A tyrosine on a surface loop marks this site on a methyltransferase type 11 domain-containing protein from Sulfolobaceae. Our 64-residue minibinder meets that loop with two helices and pairs its third strand with a strand of the target.

Target sequence: MYRRKPNPYVKLINGDKIIDVGCGSGQNCDQFKGRLVICLDLSLNQLNQARKKGCQNLVQADMEYLPFRDSSVDSLAYIASLHHLRDPSQALGEAQRVLKDKGEILVTVWLVQLKFFFLRRYIIKRSLINGKEVRRFYRLYYPWELKRIMESKGFVTKIYKLYRVNSLLPNNSLYYGIKSTA

Starting binder: MKKYEIPPKKIKDKKGRERPLGVITSNEELYNEFVEDLNEYLKEAKKKGKKPTMEGFLESRKKK

This is the structural model for those sequences.
Amino acid sequence: MYRRKPNPYVKLINGDKIIDVGCGSGQNCDQFKGRLVICLDLSLNQLNQARKKGCQNLVQADMEYLPFRDSSVDSLAYIASLHHLRDPSQALGEAQRVLKDKGEILVTVWLVQLKFFFLRRYIIKRSLINGKEVRRFYRLYYPWELKRIMESKGFVTKIYKLYRVNSLLPNNSLYYGIKSTA
Amino acid sequence: MKKYEIPPKKIKDKKGRERPLGVITSNEELYNEFVEDLNEYLKEAKKKGKKPTMEGFLESRKKK
């Protein structure tokens, strides 16, 4: 059986109460040892896998309706999860609502790529998981688009970079920033 | 280690779309927060004869 590795950039997160939004099968939860990590996903099947991996705090919810109190969360992580929304605006509004002042946000998304038919923005990708075909929708991002979106939502940029995962050209972007105190 | 659970529920948003909510945790404080807030909201909605909504639930949490 084939499992994804933790994202190396999750180590940028310093907060004590962390929500891994769109956590999938929970590949990141063990990277936050000693802190309160809440794994949030829409899929019960994914959360069951995260529990089997040892993730202790599991929430089934839609990222467009985060079930947390205003200004109650130190850090949010959207690792390869935000790009499953055609329009991230409502999810990012919820991010602003639940984050404490100066709370951290970390986002990674897939970029448009030539292999997705002339830099197509919207794709459906097929995968085989345990012999079963799974179809996933992706809204792909242009190289600087995530940064502009995050800043338009009032986040203050700390780090923005493009990076490669098994690719000659950059195929991912990383945004790390904070909620302003205003 | 003790496990706390809120069974999955489907609560509509204001546009009538079903939004899931469920919790499984070994953190008692997290569980108590969810249980208190959710139960208070559902009881109030029932008392008023209103269907619960995700927006209504989230609004009820603002006052905590």

Every structure and outcome here is a model's prediction, and none has been tested by experiment. Each candidate carries one mutation in the binder and is compared with the reference, the best design so far.

## Val23 to Met

Binder Val23, on the pairing strand, only grazes the target's Leu58 and Val59. Would Val23 to Met disrupt binding?

No, predicted binding is greatly enhanced. Methionine rests against the target's Val59, probably because its longer side chain spans a gap that valine leaves open. This candidate becomes the reference.

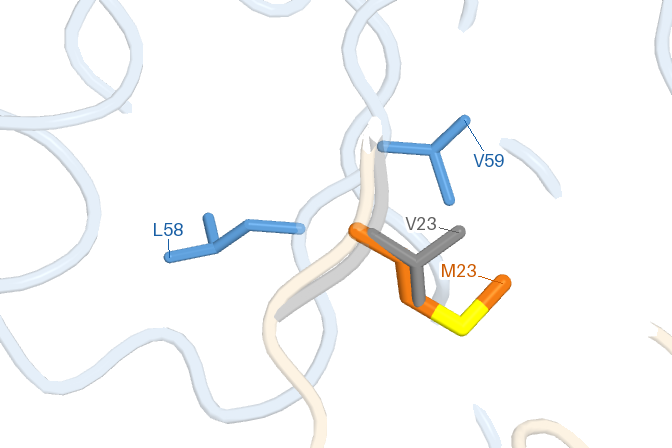
Val23 to Met beside target Leu58 and Val59, with the old side chain gray, the new one orange and target residues blue. In every panel, a dashed line is a polar contact in that particular model; the text goes by what most predictions agree on, which may be fewer bonds.

## Glu55 to Ile

In the binder's second helix, Glu55 lies against the target's Tyr65 and hydrogen-bonds to it. Should we worry about Glu55 to Ile?

Yes, binding is predicted to worsen sharply. Isoleucine still touches the tyrosine but cannot make the hydrogen bond, a loss that apparently outweighs new contacts elsewhere with target Lys17 and Arg97.

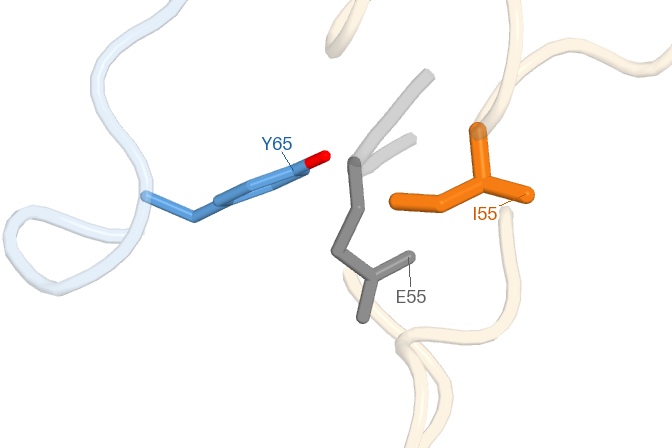
Glu55 to Ile beside target Tyr65, with the old binder laid onto the new pose.

## Arg61 to Leu

Binder Arg61, also in the second helix, hydrogen-bonds to the backbone of target Pro67 and touches target Arg69. Does Arg61 to Leu reduce binding?

No, it increases computed binding. Leucine settles against the target's Pro67, Phe68 and Arg69, and binder Phe57 now reaches that proline too. Nonpolar contact and relief from two neighboring positive charges likely repay the lost bond. We carry Leu61 forward.

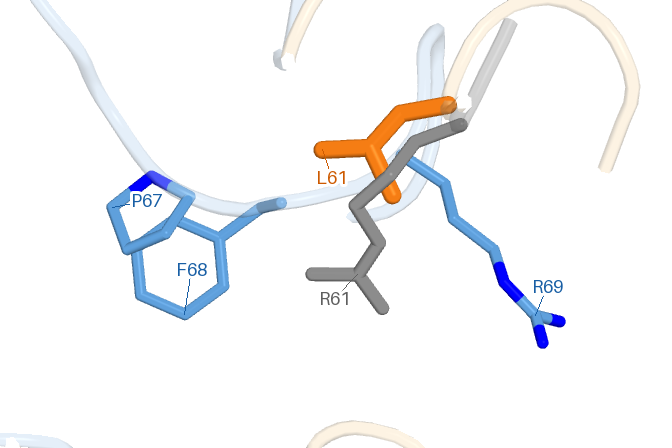
Arg61 to Leu beside target Pro67, Phe68 and Arg69.

## Leu58 to Phe

One helical turn away, the binder's Leu58 leans on target Tyr65. Will the target be bound less tightly after Leu58 to Phe?

Yes, far less tightly in the model. The ring contacts target Glu94 and Arg97 instead of the tyrosine, suggesting that it is too bulky for leucine's place. Binder Pro8 also parts from target Leu44.

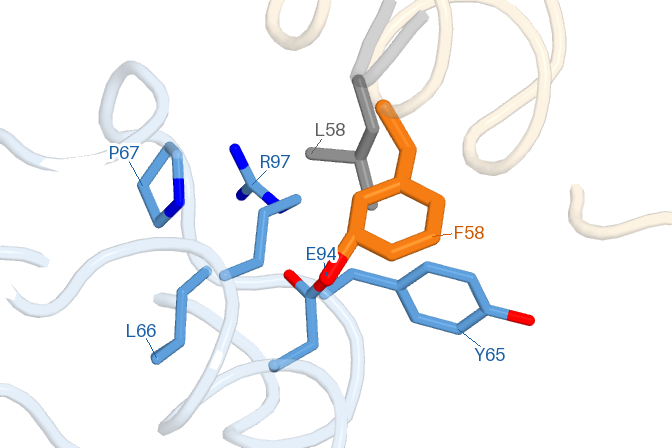
Leu58 to Phe among target Tyr65, Leu66, Pro67, Glu94 and Arg97.

## Leu21 to Met

Binder Leu21 extends from the pairing strand to target Pro67. Any binding penalty from Leu21 to Met?

Yes, a penalty is predicted. Methionine keeps the proline contact, while elsewhere the binder gains contacts with target Arg69 and loses some with Leu44 and Tyr65. Branched leucine may fit more snugly, but the contacts do not settle the cause.

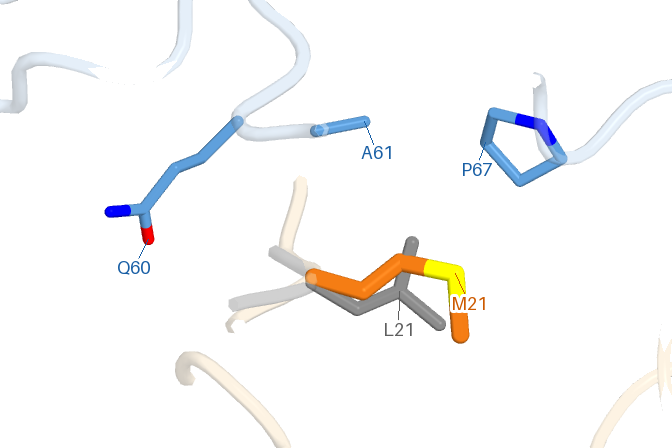
Leu21 to Met near target Gln60, Ala61 and Pro67.

## Asp37 to Ser

Asp37, in the binder's first helix, forms a salt bridge with target Arg69. Would Asp37 to Ser hurt the binder's grip?

Yes, it is expected to weaken binding. Serine hydrogen-bonds to the arginine, but a neutral hydroxyl is probably a poor substitute for a negative charge. Binder Phe57 also loses touch with target Pro67.

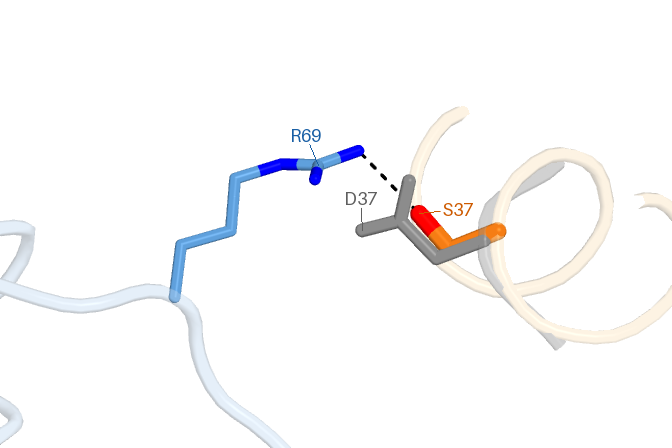
Asp37 to Ser beside target Arg69.

## Ile24 to Leu

Binder Ile24 pairs with the target's Leu58 through a backbone hydrogen bond. Would Ile24 to Leu disrupt binding?

No, modelled binding looks undisturbed. The backbone bond survives, which may be what matters here, and an added contact with target Arg51 brings no clear gain. The reference keeps isoleucine.

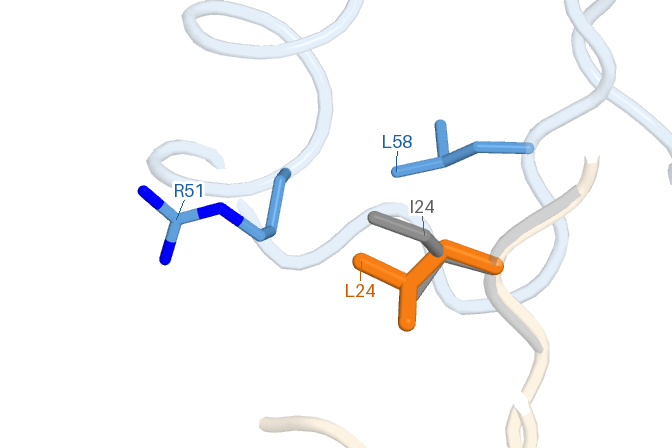
Ile24 to Leu beside target Arg51 and Leu58.

## Met1 to Ser

At the start of the binder chain, Met1 just brushes target Gln56. Should we fear that Met1 to Ser wrecks binding?

No, it seems to leave predicted binding alone. Serine makes no lasting contact with the target, and there was presumably little to lose. The reference stands.

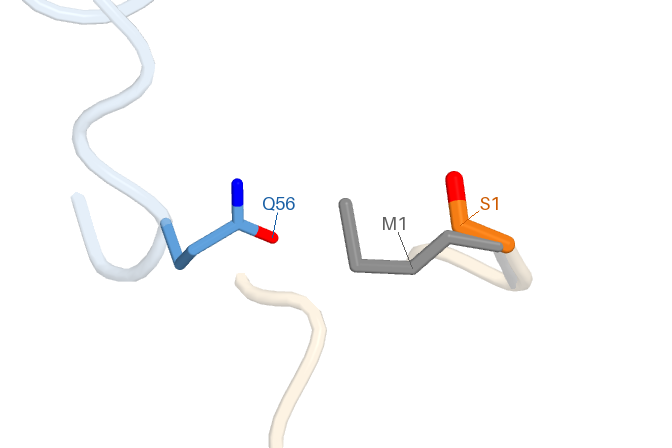
Met1 to Ser near target Gln56.

## Ser26 to Asn

Just past the pairing strand, binder Ser26 holds target Gln56 by a hydrogen bond between backbones and by a second hydrogen bond. Does Ser26 to Asn reduce binding?

No, computed binding holds. Asparagine loses the second bond but lies against the glutamine and preserves the backbone pairing, which seems sufficient despite some contacts shifting elsewhere. We keep serine.

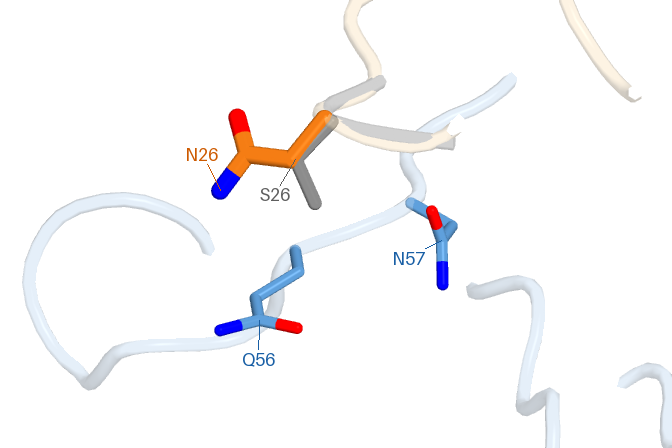
Ser26 to Asn beside target Gln56 and Asn57.

## Gly22 to Glu

Within the pairing strand, binder Gly22 shares a backbone hydrogen bond with target Gln60. Will the target be held less tightly after Gly22 to Glu?

Yes, much less tightly, the model predicts. The bond remains, but binder Pro8 and Asp13 lose their respective contacts with target Leu44 and Tyr65. Perhaps a charged side chain cannot fit here without displacing its surroundings.

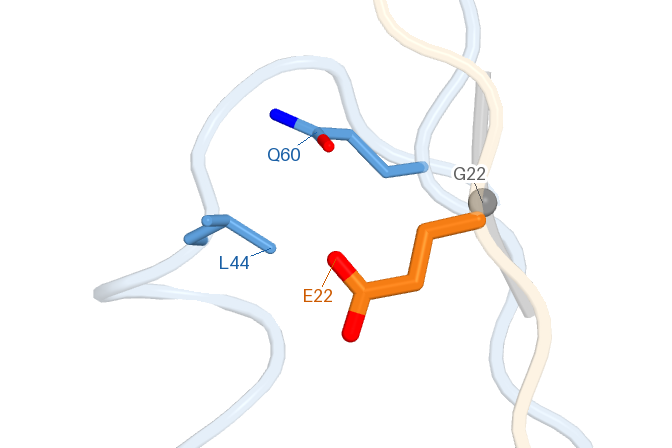
Gly22 to Glu beside target Leu44 and Gln60.

## Leu30 to His

Leu30, in the binder's first helix, sits against target Ile38. Is there a binding penalty for Leu30 to His?

Yes, a large predicted penalty. Histidine still meets the isoleucine, so the likely trouble is chemical: a polar ring is costly to bury against a hydrophobic surface.

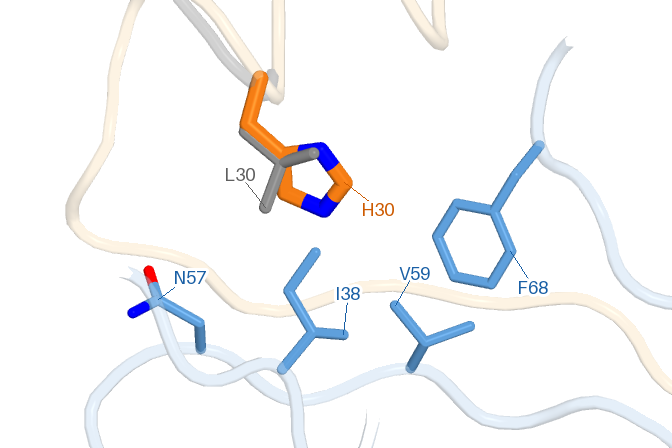
Leu30 to His among target Ile38, Asn57, Val59 and Phe68.

## Leu58 to Thr

The binder's Leu58 still rests on target Tyr65 in the reference. Would Leu58 to Thr loosen the binder's grip?

No, the predicted grip improves. Threonine keeps the tyrosine contact, binder Asp13 gains a hydrogen bond to that tyrosine, and binder Arg17 forms salt bridges with target Asp62 and Glu64, although binder Pro8 leaves target Leu44. Given the result with phenylalanine, a smaller residue plausibly lets the binder settle around this loop. Thr58 joins the reference.

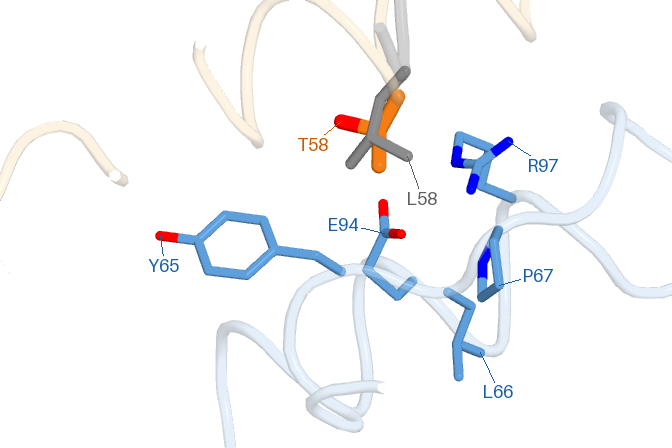
Leu58 to Thr among target Tyr65, Leu66, Pro67, Glu94 and Arg97.

## Lys64 to Asn

The binder's terminal Lys64 lies alongside target Arg69. Would Lys64 to Asn disrupt binding?

No, binding looks unchanged in the model. Asparagine finds no stable partner on the target, suggesting that this end contributes little. Lysine stays.

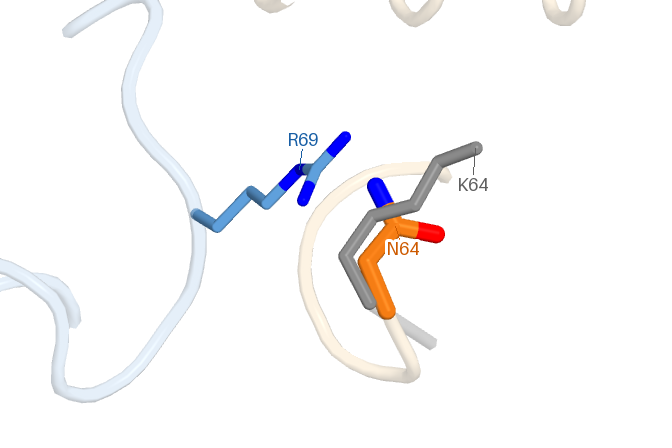
Lys64 to Asn near target Arg69.

## Ile24 to Phe

In the current reference, binder Ile24 touches target Arg51 and retains its backbone bond to target Leu58. Should Ile24 to Phe worry us?

No, predicted binding is about the same. The ring meets target Leu44 and Leu58 instead of Arg51, and the backbone bond persists. As with leucine, strand pairing seems to matter more than side-chain shape. The reference is unchanged.

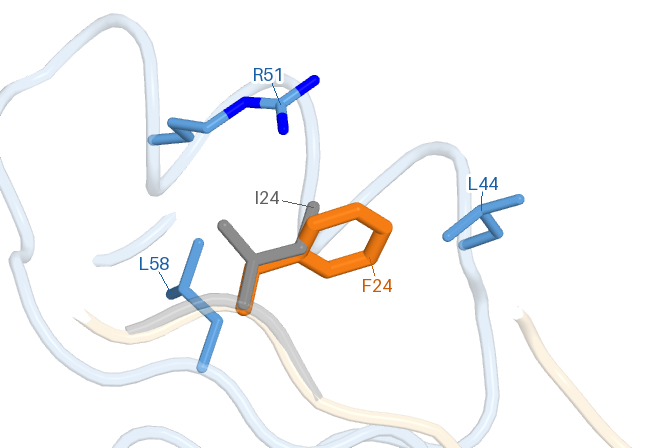
Ile24 to Phe beside target Leu44, Arg51 and Leu58.

## Glu33 to Val

From the first helix, binder Glu33 makes salt bridges with target Lys17 and Arg69. Does Glu33 to Val reduce binding?

No, modelled binding holds. Both bridges go, but valine still lies against the arginine. Such charge pairs may be worth little where water competes for them. We retain glutamate.

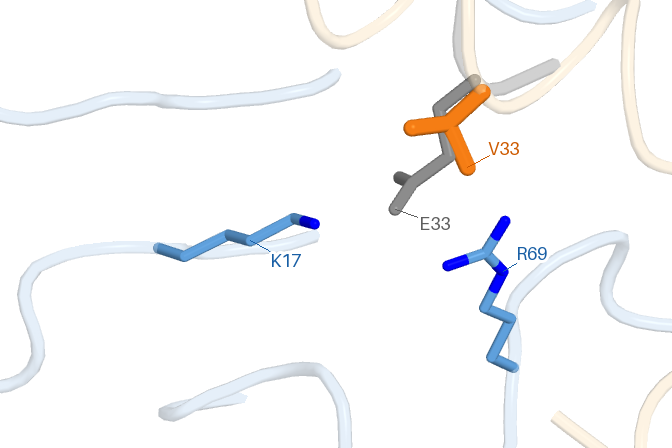
Glu33 to Val beside target Lys17 and Arg69.

## Leu61 to Ser

Binder Leu61 covers the target's Pro67, Phe68 and Arg69. Will the target be bound less tightly after Leu61 to Ser?

Yes, less tightly by prediction. Serine only skims target Phe68, Arg69, Asp70 and Arg97. This suggests that leucine contributes through its nonpolar bulk, beyond merely lacking arginine's charge.

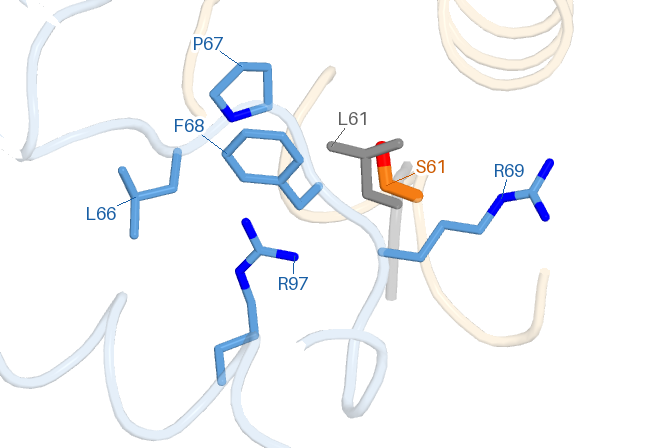
Leu61 to Ser among target Leu66, Pro67, Phe68, Arg69 and Arg97.

## Glu33 to Phe

Binder Glu33 still bridges target Lys17 and Arg69. Any binding penalty from Glu33 to Phe?

None is predicted, and no bonus either. Phenylalanine gives up the bridges and rests on the arginine, as valine does, so this position appears tolerant of both size and charge. The mutation is not kept.

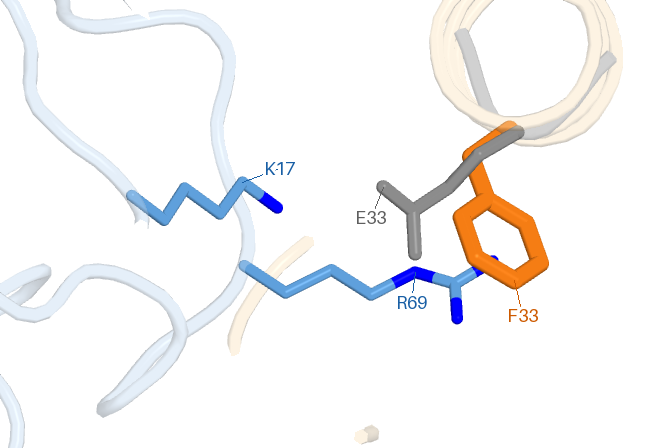
Glu33 to Phe beside target Lys17 and Arg69.

## What does this target want?

The best design combines Val23 to Met, Arg61 to Leu and Leu58 to Thr. It ranks far above the start, and its interface is predicted with confidence.

Its sequence: MKKYEIPPKKIKDKKGRERPLGMITSNEELYNEFVEDLNEYLKEAKKKGKKPTMEGFTESLKKK

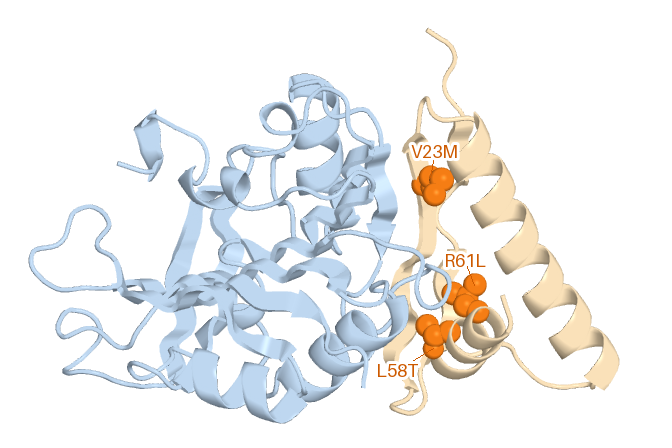
The final complex, with the target pale blue, the binder pale orange and side chains that differ from the start as orange spheres.

The predictions favor a binder whose backbone at positions 22, 24 and 26 pairs with target Gln60, Leu58 and Gln56. Along that strand they prefer glycine at 22, leucine at 21 against target Pro67, and a long nonpolar methionine at 23 reaching target Val59.

From the binder's helices, they favor a hydrogen-bonding glutamate at 55 and a compact threonine at 58 beside target Tyr65. Leucine suits position 30, against target Ile38, and position 61, across target Pro67 to Arg69, while aspartate at 37 answers that arginine's charge. Binder positions 1, 24, 26, 33 and 64 tolerate the side chains tried.

The predictions argue against bulk at binder positions 22 and 58, polar replacements for the leucines at 30 and 61, and removing the acids at 37 and 55. Similar contacts can differ in worth: the salt bridge from position 37 appears to matter, while those from position 33 appear dispensable.